# Mutating a minibinder against UPF0237 protein E7317_01275

The starting design is an 82-residue minibinder that lays its helices 1 and 3 across the strands of the target, UPF0237 protein E7317_01275 from Clostridia (possibly just one domain of it).

Target sequence: MNEQKKAVVSILGADRKGIIAAVTRVLYEYDVNILDISQTIVSGLFSMILIADISSEHCVFEELKNSLTALGEKLNVQIRIQRSEIFEAMHQI

Starting design: DEEVKALIILMQAIIEIIMQLASKNGGSKEALRLLKRMRKYFKRLEEEVDEEDEDLKKVIRFILKIFRIMIRILEKEEEKNQ

The predicted pose of the binder on its target:
Amino acid sequence: MNEQKKAVVSILGADRKGIIAAVTRVLYEYDVNILDISQTIVSGLFSMILIADISSEHCVFEELKNSLTALGEKLNVQIRIQRSEIFEAMHQI
Amino acid sequence: DEEVKALIILMQAIIEIIMQLASKNGGSKEALRLLKRMRKYFKRLEEEVDEEDEDLKKVIRFILKIFRIMIRILEKEEEKNQ
């Protein structure tokens, strides 16, 4: 049985305009579907958790991860992406 | 401010552990148990926080919402596996 591949994208940083738009543009470029998105702003801190479907054959995880990290540096926010996955590459050796 | 940030970082660490557990063969049950335990702890924390500390309550409720979403996802995975 093969399951939909899921990842969690986490953002933390000072609240600023355009974070959601910039993140979703990168996800679109990698053919990532957004399954759920929740955010809050508390004490000037922006936090967002996004549940993503990364099953697309066009989504190379290492490239997506690097693009999100670079975006975080550009926006001066922390962006992490977490999946179950590096074990999958190791299991096929 | 520091307390709010610390809770968000804790949530992110818990999510990381959950994702690692769920990646293992049959690990969805372990992940679900841990997440339900963490939800219980954060509900207790919400009850203990000063009624007037709106920021802290708001961030705890956000964390609980995220855990609820992840629990729903993991429960669907368990239904598929019976």

The binder's M11, I15 and I66 gather around the target's I49. On one side, binder V4 and I8 meet target V42 and L12, respectively, and binder F62 covers target S38, Q39 and T40. On the other, binder M19 and I73 reach target V8 and I51, respectively.

Every structure here is predicted, and every verdict on binding is computed from those structures, not measured. Each step mutates the running best and is compared with it.

## Step 1: I15->F and S23->N

Q: What happens when two helix 1 side chains grow?

A: The pair is strongly disfavored by the calculation, and the starting design remains the running best. Binder I15 sits against target V8 and I49, and binder S23 against target S84. The mutant has no reliable placement, so its contacts are unknown. A rigid ring may overcrowd position 15, but neither mutation is tested alone.

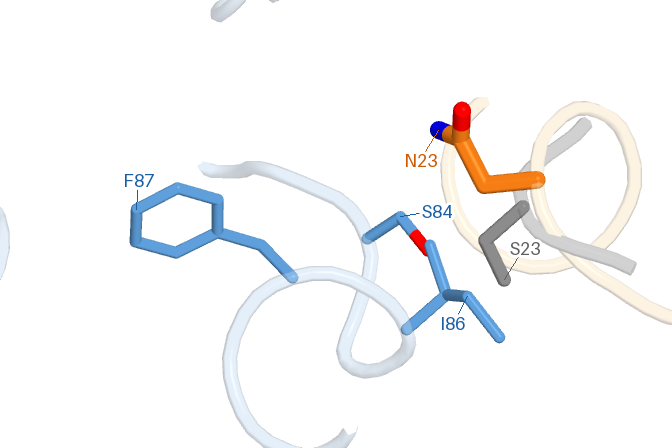
Binder S23->N near target S84, I86 and F87, with the old side chain gray, the new one orange and target residues blue. Only one of the repeated predictions is pictured each time, with dashes for its possible hydrogen bonds; the discussion ignores those that don't recur across predictions.

## Step 2: Q12->H and I69->M

Q: How do histidine in helix 1 and methionine in helix 3 fare?

A: The calculation strongly favors them, and both enter the running best. Binder Q12 rests on target S10, whereas H12 lies against target L12 and hydrogen-bonds to S47. Binder M69 keeps isoleucine's contact with target D36 and also reaches I51. A ring that can both pack and hydrogen-bond, and a longer, flexible nonpolar chain, plausibly suit this mixed surface, though the credit cannot be divided.

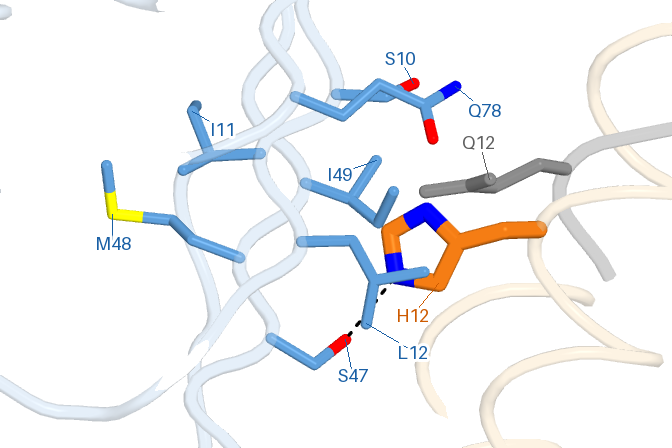
Binder Q12->H among target S10, L12, S47 and I49.

## Step 3: H12->E and I73->L

Q: What comes of an acid at 12 and leucine at 73?

A: This combination is disfavored and set aside. Binder E12 loses histidine's hydrogen bond to target S47 and only skims L12 and its neighbors. Binder L73 keeps target I51 and adds K6. The likelier cost is a charge with no good partner replacing a well-seated ring.

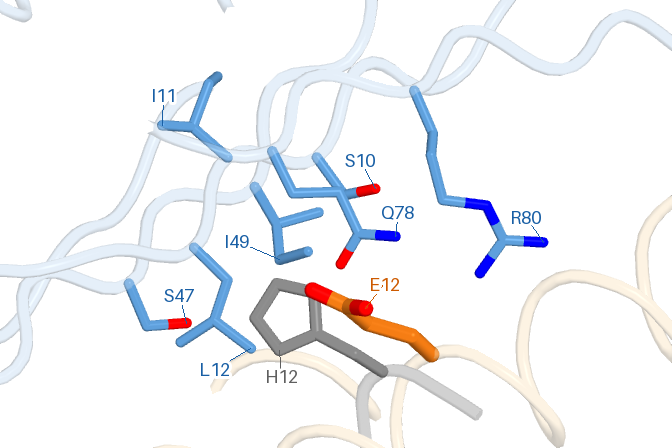
Binder H12->E near target L12, S47 and R80.

## Step 4: K58->R and K76->E

Q: What if two helix 3 lysines become arginine and glutamate?

A: The calculation favors the pair, which joins the running best. Binder K58 hydrogen-bonds to the backbone of target I41, while R58 bonds to T40 instead. Binder K76 hardly meets target K6, but E76 forms a salt bridge with it. Turning like charges into opposite ones is an appealing explanation, although arginine may contribute too.

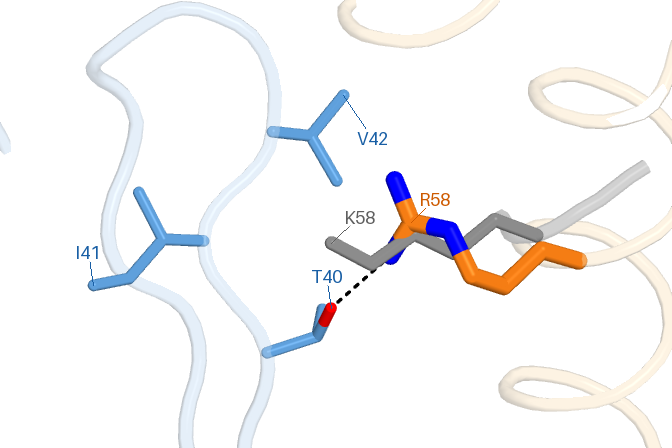
Binder K58->R beside target T40, I41 and V42.

## Step 5: G26->S and K80->M

Q: Do a loop serine and a methionine late in helix 3 matter?

A: They are neither favored nor disfavored, so the running best stands. Binder position 26 has no lasting target contact with either residue. Binder M80 trades lysine's hydrogen bond to the backbone of target Q4 for contact with E3, suggesting that this peripheral bond is dispensable.

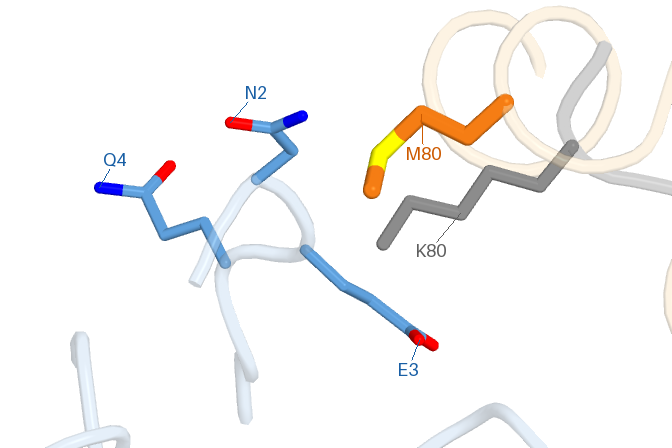
Binder K80->M near target N2, E3 and Q4.

## Step 6: H12->Q and F62->A

Q: What follows from replacing two interface rings?

A: The calculation disfavors this heavily, and both mutations are dropped. Binder H12 engages target L12 and S47, and binder F62 covers target S38 through T40; the mutant cannot be placed with confidence. Since the starting design docks with Q12, the gap left by alanine is a reasonable suspect, perhaps compounded by the loss of histidine.

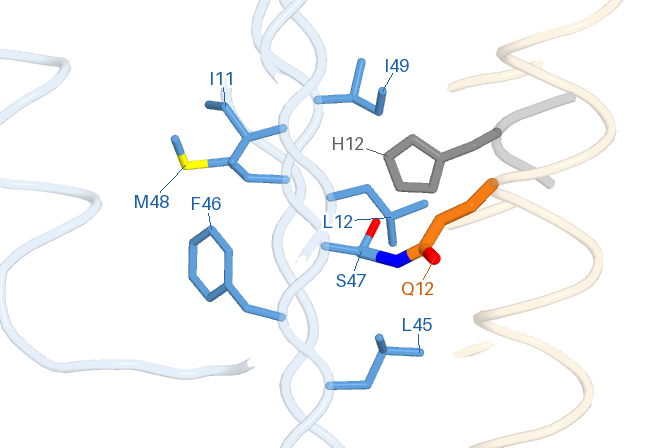
Binder H12->Q near target L12, S47 and I49.

## Step 7: Q20->S and R58->F

Q: How does the design respond to serine at 20 and an aromatic ring at 58?

A: The result is essentially a tie, leaving the running best unchanged. Binder position 20 only grazes target Q82 before and after. Binder F58 cannot make arginine's hydrogen bond to target T40 and scarcely reaches it. That bond seems nonessential, though new packing elsewhere, such as binder M69 against target I49, may compensate.

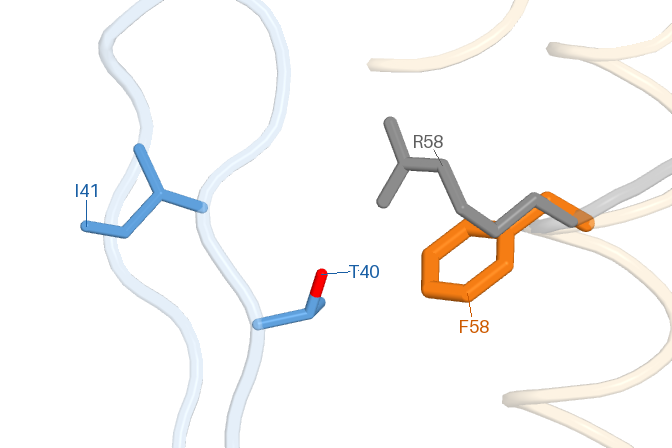
Binder R58->F beside target T40 and I41.

## Step 8: D1->S and N25->P

Q: What do mutations at the binder's N-terminus and in a loop do?

A: The calculation has no real preference, and neither is kept. Binder D1 hydrogen-bonds to target S43, and S1 does so through its backbone. Binder N25 brushes target F87, while P25 rests against E88. These edge positions appear to tolerate some variation.

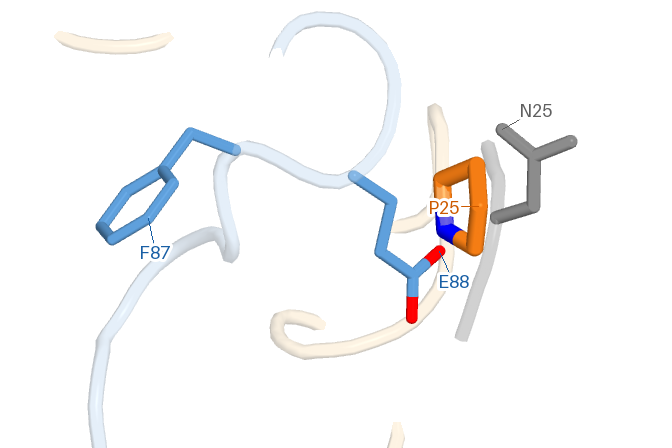
Binder N25->P near target F87 and E88.

## Step 9: H12->Y and R58->H

Q: How do tyrosine at 12 and histidine at 58 compare with the running best?

A: They are strongly disfavored and go no further. Binder Y12 retains histidine's contacts with target L12 and S47, touches I11 and I49, and hydrogen-bonds to the backbones of I11 and M48. Binder H58 keeps the bond to target T40 and adds V42. These richer contacts do not explain the result; the longer tyrosine may strain the fit.

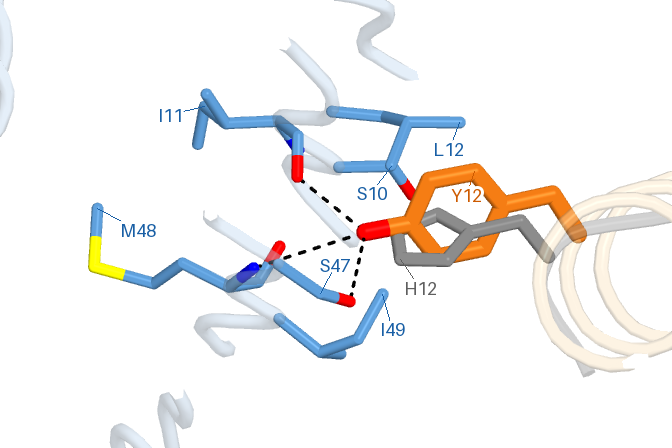
Binder H12->Y among target I11, L12, S47, M48 and I49.

## Step 10: M11->L and E77->K

Q: What about a shorter nonpolar residue in helix 1 and a charge reversal in helix 3?

A: The calculation rates the mutant about level with the running best, which stays. Binder L11 loosens methionine's contact with target I49, while binder F62 gains contact there, possibly making up for it. Binder E77 leans on target S84, and K77 hydrogen-bonds to its backbone, so either charge seems acceptable.

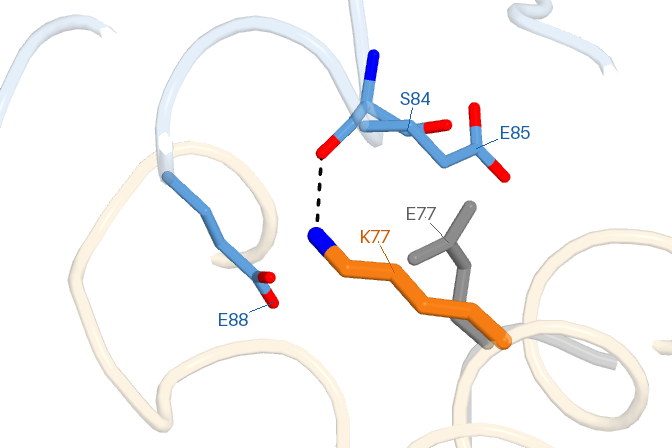
Binder E77->K near target S84, E85 and E88.

## Step 11: D1->H and V4->W

Q: What is the effect of two rings near the binder's N-terminus?

A: They are disfavored by a wide margin and discarded. Binder H1 loses aspartate's hydrogen bond to target S43. Binder W4 keeps valine's contact with target V42 and spreads onto S43. Far away, binder K80 loses its bond to target Q4, hinting that the bulky tryptophan shifts the binder, though histidine may share responsibility.

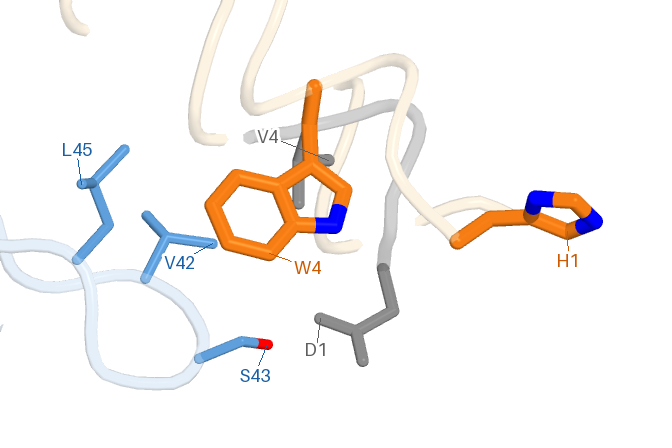
Binder V4->W and D1->H near target V42, S43 and L45.

## Step 12: M19->F and R58->Q

Q: How do phenylalanine at 19 and glutamine at 58 perform?

A: The calculation disfavors them, and the running best holds. Binder F19 keeps methionine's contacts with target V8 and Q82 but exchanges R83 for R80 and I81, and the backbone hydrogen bond between binder E16 and target Q82 disappears. Binder Q58 loses target T40. Because step 7 tolerates losing that hydrogen bond, the rigid ring at 19 is the likelier cause.

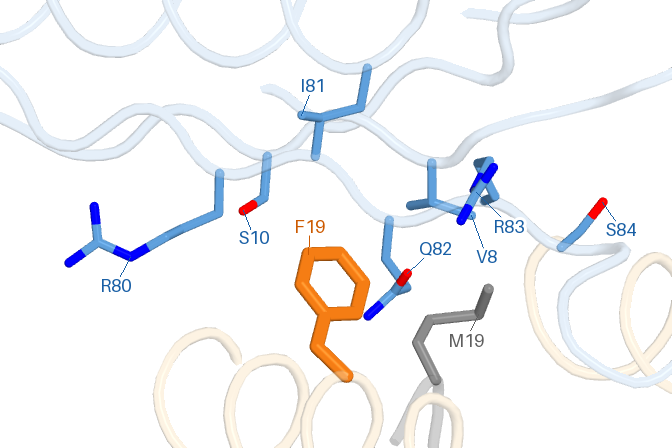
Binder M19->F among target V8, R80, I81, Q82 and R83.

## Step 13: K24->R and K80->T

Q: What happens with arginine in the loop and threonine at 80?

A: Neither design is preferred, so nothing is carried forward. Binder K24 has no stable target partner, and R24 just brushes target E85. Binder T80 gives up the hydrogen bond to target Q4 and only skims E3. As in step 5, lysine at 80 looks optional.

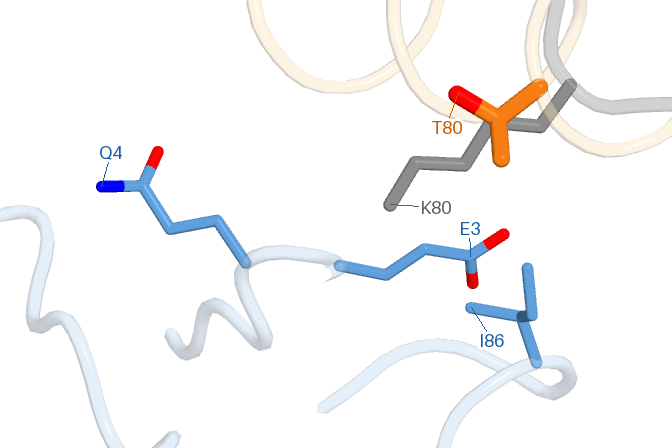
Binder K80->T near target E3, Q4 and I86.

## Step 14: I15->V and I73->F

Q: What if one isoleucine shrinks while another becomes aromatic?

A: This pair is favored by the calculation and becomes part of the running best. Binder V15 retains the contact with target I49. Binder F73 extends from target I51 to K6 and V8. Meanwhile, binder H12 and M69 gain target I49, and binder M70 gains target V8. The helices may settle more snugly over this nonpolar patch, but neither mutation is isolated.

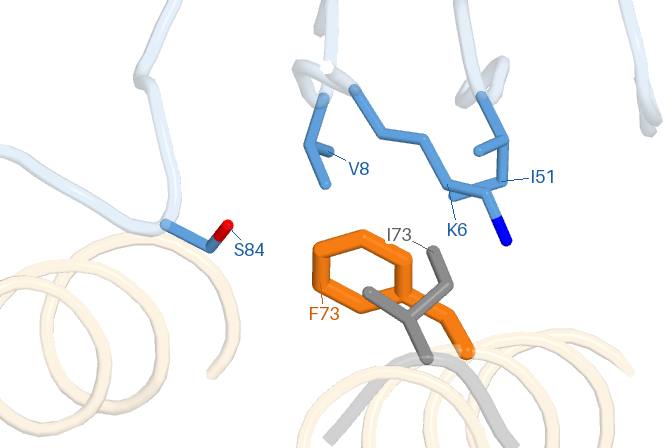
Binder I73->F among target K6, V8 and I51.

## Step 15: K24->Q and I66->R

Q: How do glutamine in the loop and arginine in the middle of helix 3 fare?

A: The calculation weighs heavily against them, and neither is retained. Binder position 24 stays clear of the target. Binder I66 sits on target I49; R66 still touches it and hydrogen-bonds to S38 and S47. However, binder M11 loses target I49, and binder E16 loses packing against target R80 and its bond to Q82. Burying a long, charged side chain probably costs more than its hydrogen bonds repay.

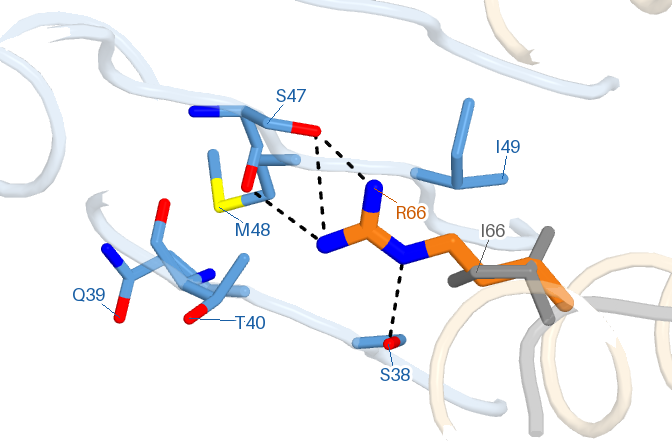
Binder I66->R among target S38, S47 and I49.

## Step 16: E16->S and K65->E

Q: What comes of removing an acid from helix 1 and adding one to helix 3?

A: The calculation is indifferent, and the running best is unchanged. Binder S16 loses glutamate's packing and salt bridge with target R80 but preserves the backbone hydrogen bond to Q82. Binder position 65 only grazes target S38 with either charge. The salt bridge appears to add little.

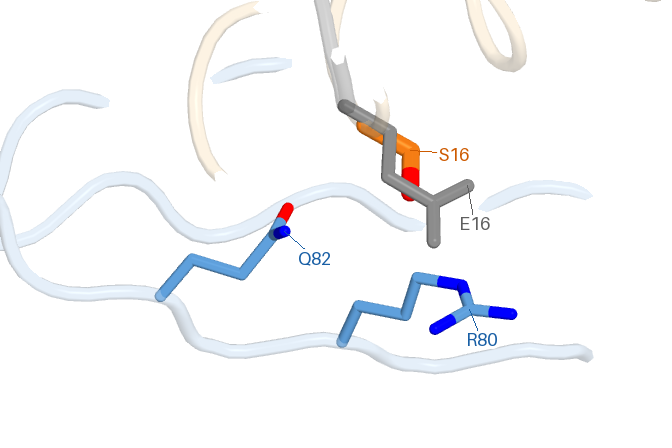
Binder E16->S beside target R80 and Q82.

## Step 17: M11->W and Q20->F

Q: How does helix 1 respond to two large aromatics?

A: The mutant is sharply disfavored and is not adopted. Binder M11 lies against target I49, which W11 hardly reaches despite its size. Binder F20 loses glutamine's faint contact with target Q82, and binder R58 loses its bond to target T40. Smaller replacements at 11 and 20 are tolerated in steps 10 and 7, so bulk may be the problem.

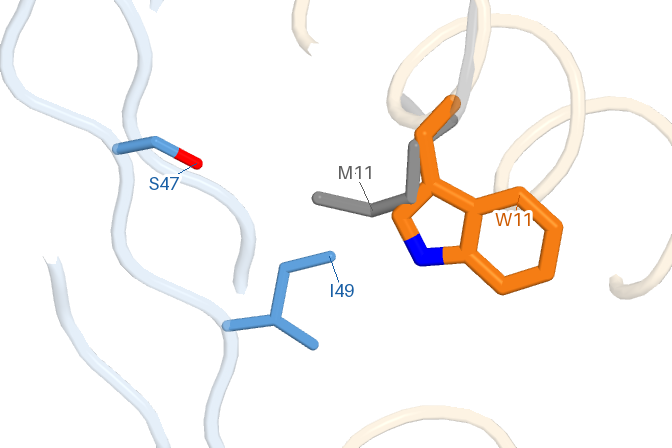
Binder M11->W near target S47 and I49.

## The overall best design

The design from step 14 is the overall best, with a confidently predicted interface, and the calculation strongly favors it over the start. It carries Q12->H, I15->V, K58->R, I69->M, I73->F and K76->E.

Final design: DEEVKALIILMHAIVEIIMQLASKNGGSKEALRLLKRMRKYFKRLEEEVDEEDEDLKRVIRFILKIFRMMIRFLEEEEEKNQ

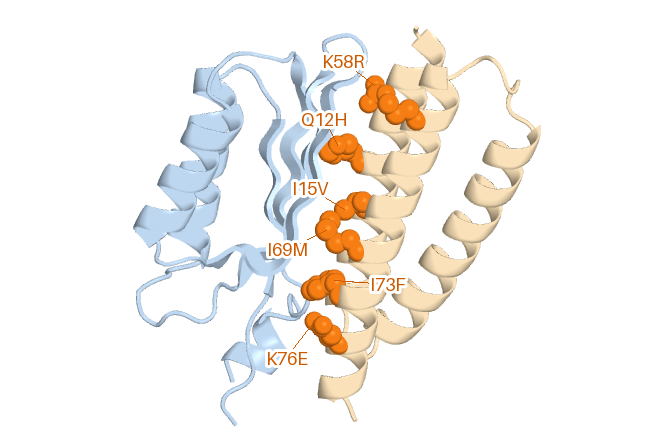
The whole final complex, with the target pale blue, the binder pale orange and side chains that differ from the start as orange spheres.

## What this target wants from a binder

The predictions favor close nonpolar cover of target V8, I49 and I51. On the binder, that means methionine or leucine at 11, a compact branched residue at 15, isoleucine at 66, flexible methionines at 19 and 69, and phenylalanine at 73. Binder F62 covers target S38 through T40, while binder V4 and I8 sit against target V42. Because mutations come in pairs, these individual preferences are inferences.

Among polar contacts, the predictions favor histidine at binder 12, beside target L12 and S47, and glutamate at binder 76, opposite target K6. Binder R58 arrives in a favored pair, but its hydrogen bond seems replaceable. Binder positions 16, 24 to 26, 65, 77 and 80 appear more forgiving.

The calculation disfavors designs with large rings at binder 4, 11, 15 or 19, glutamate or tyrosine at 12, alanine at 62, or arginine at 66. Extra hydrogen bonds alone do not ensure better predicted binding: the predictions favor side chains whose size and polarity match the patch they face.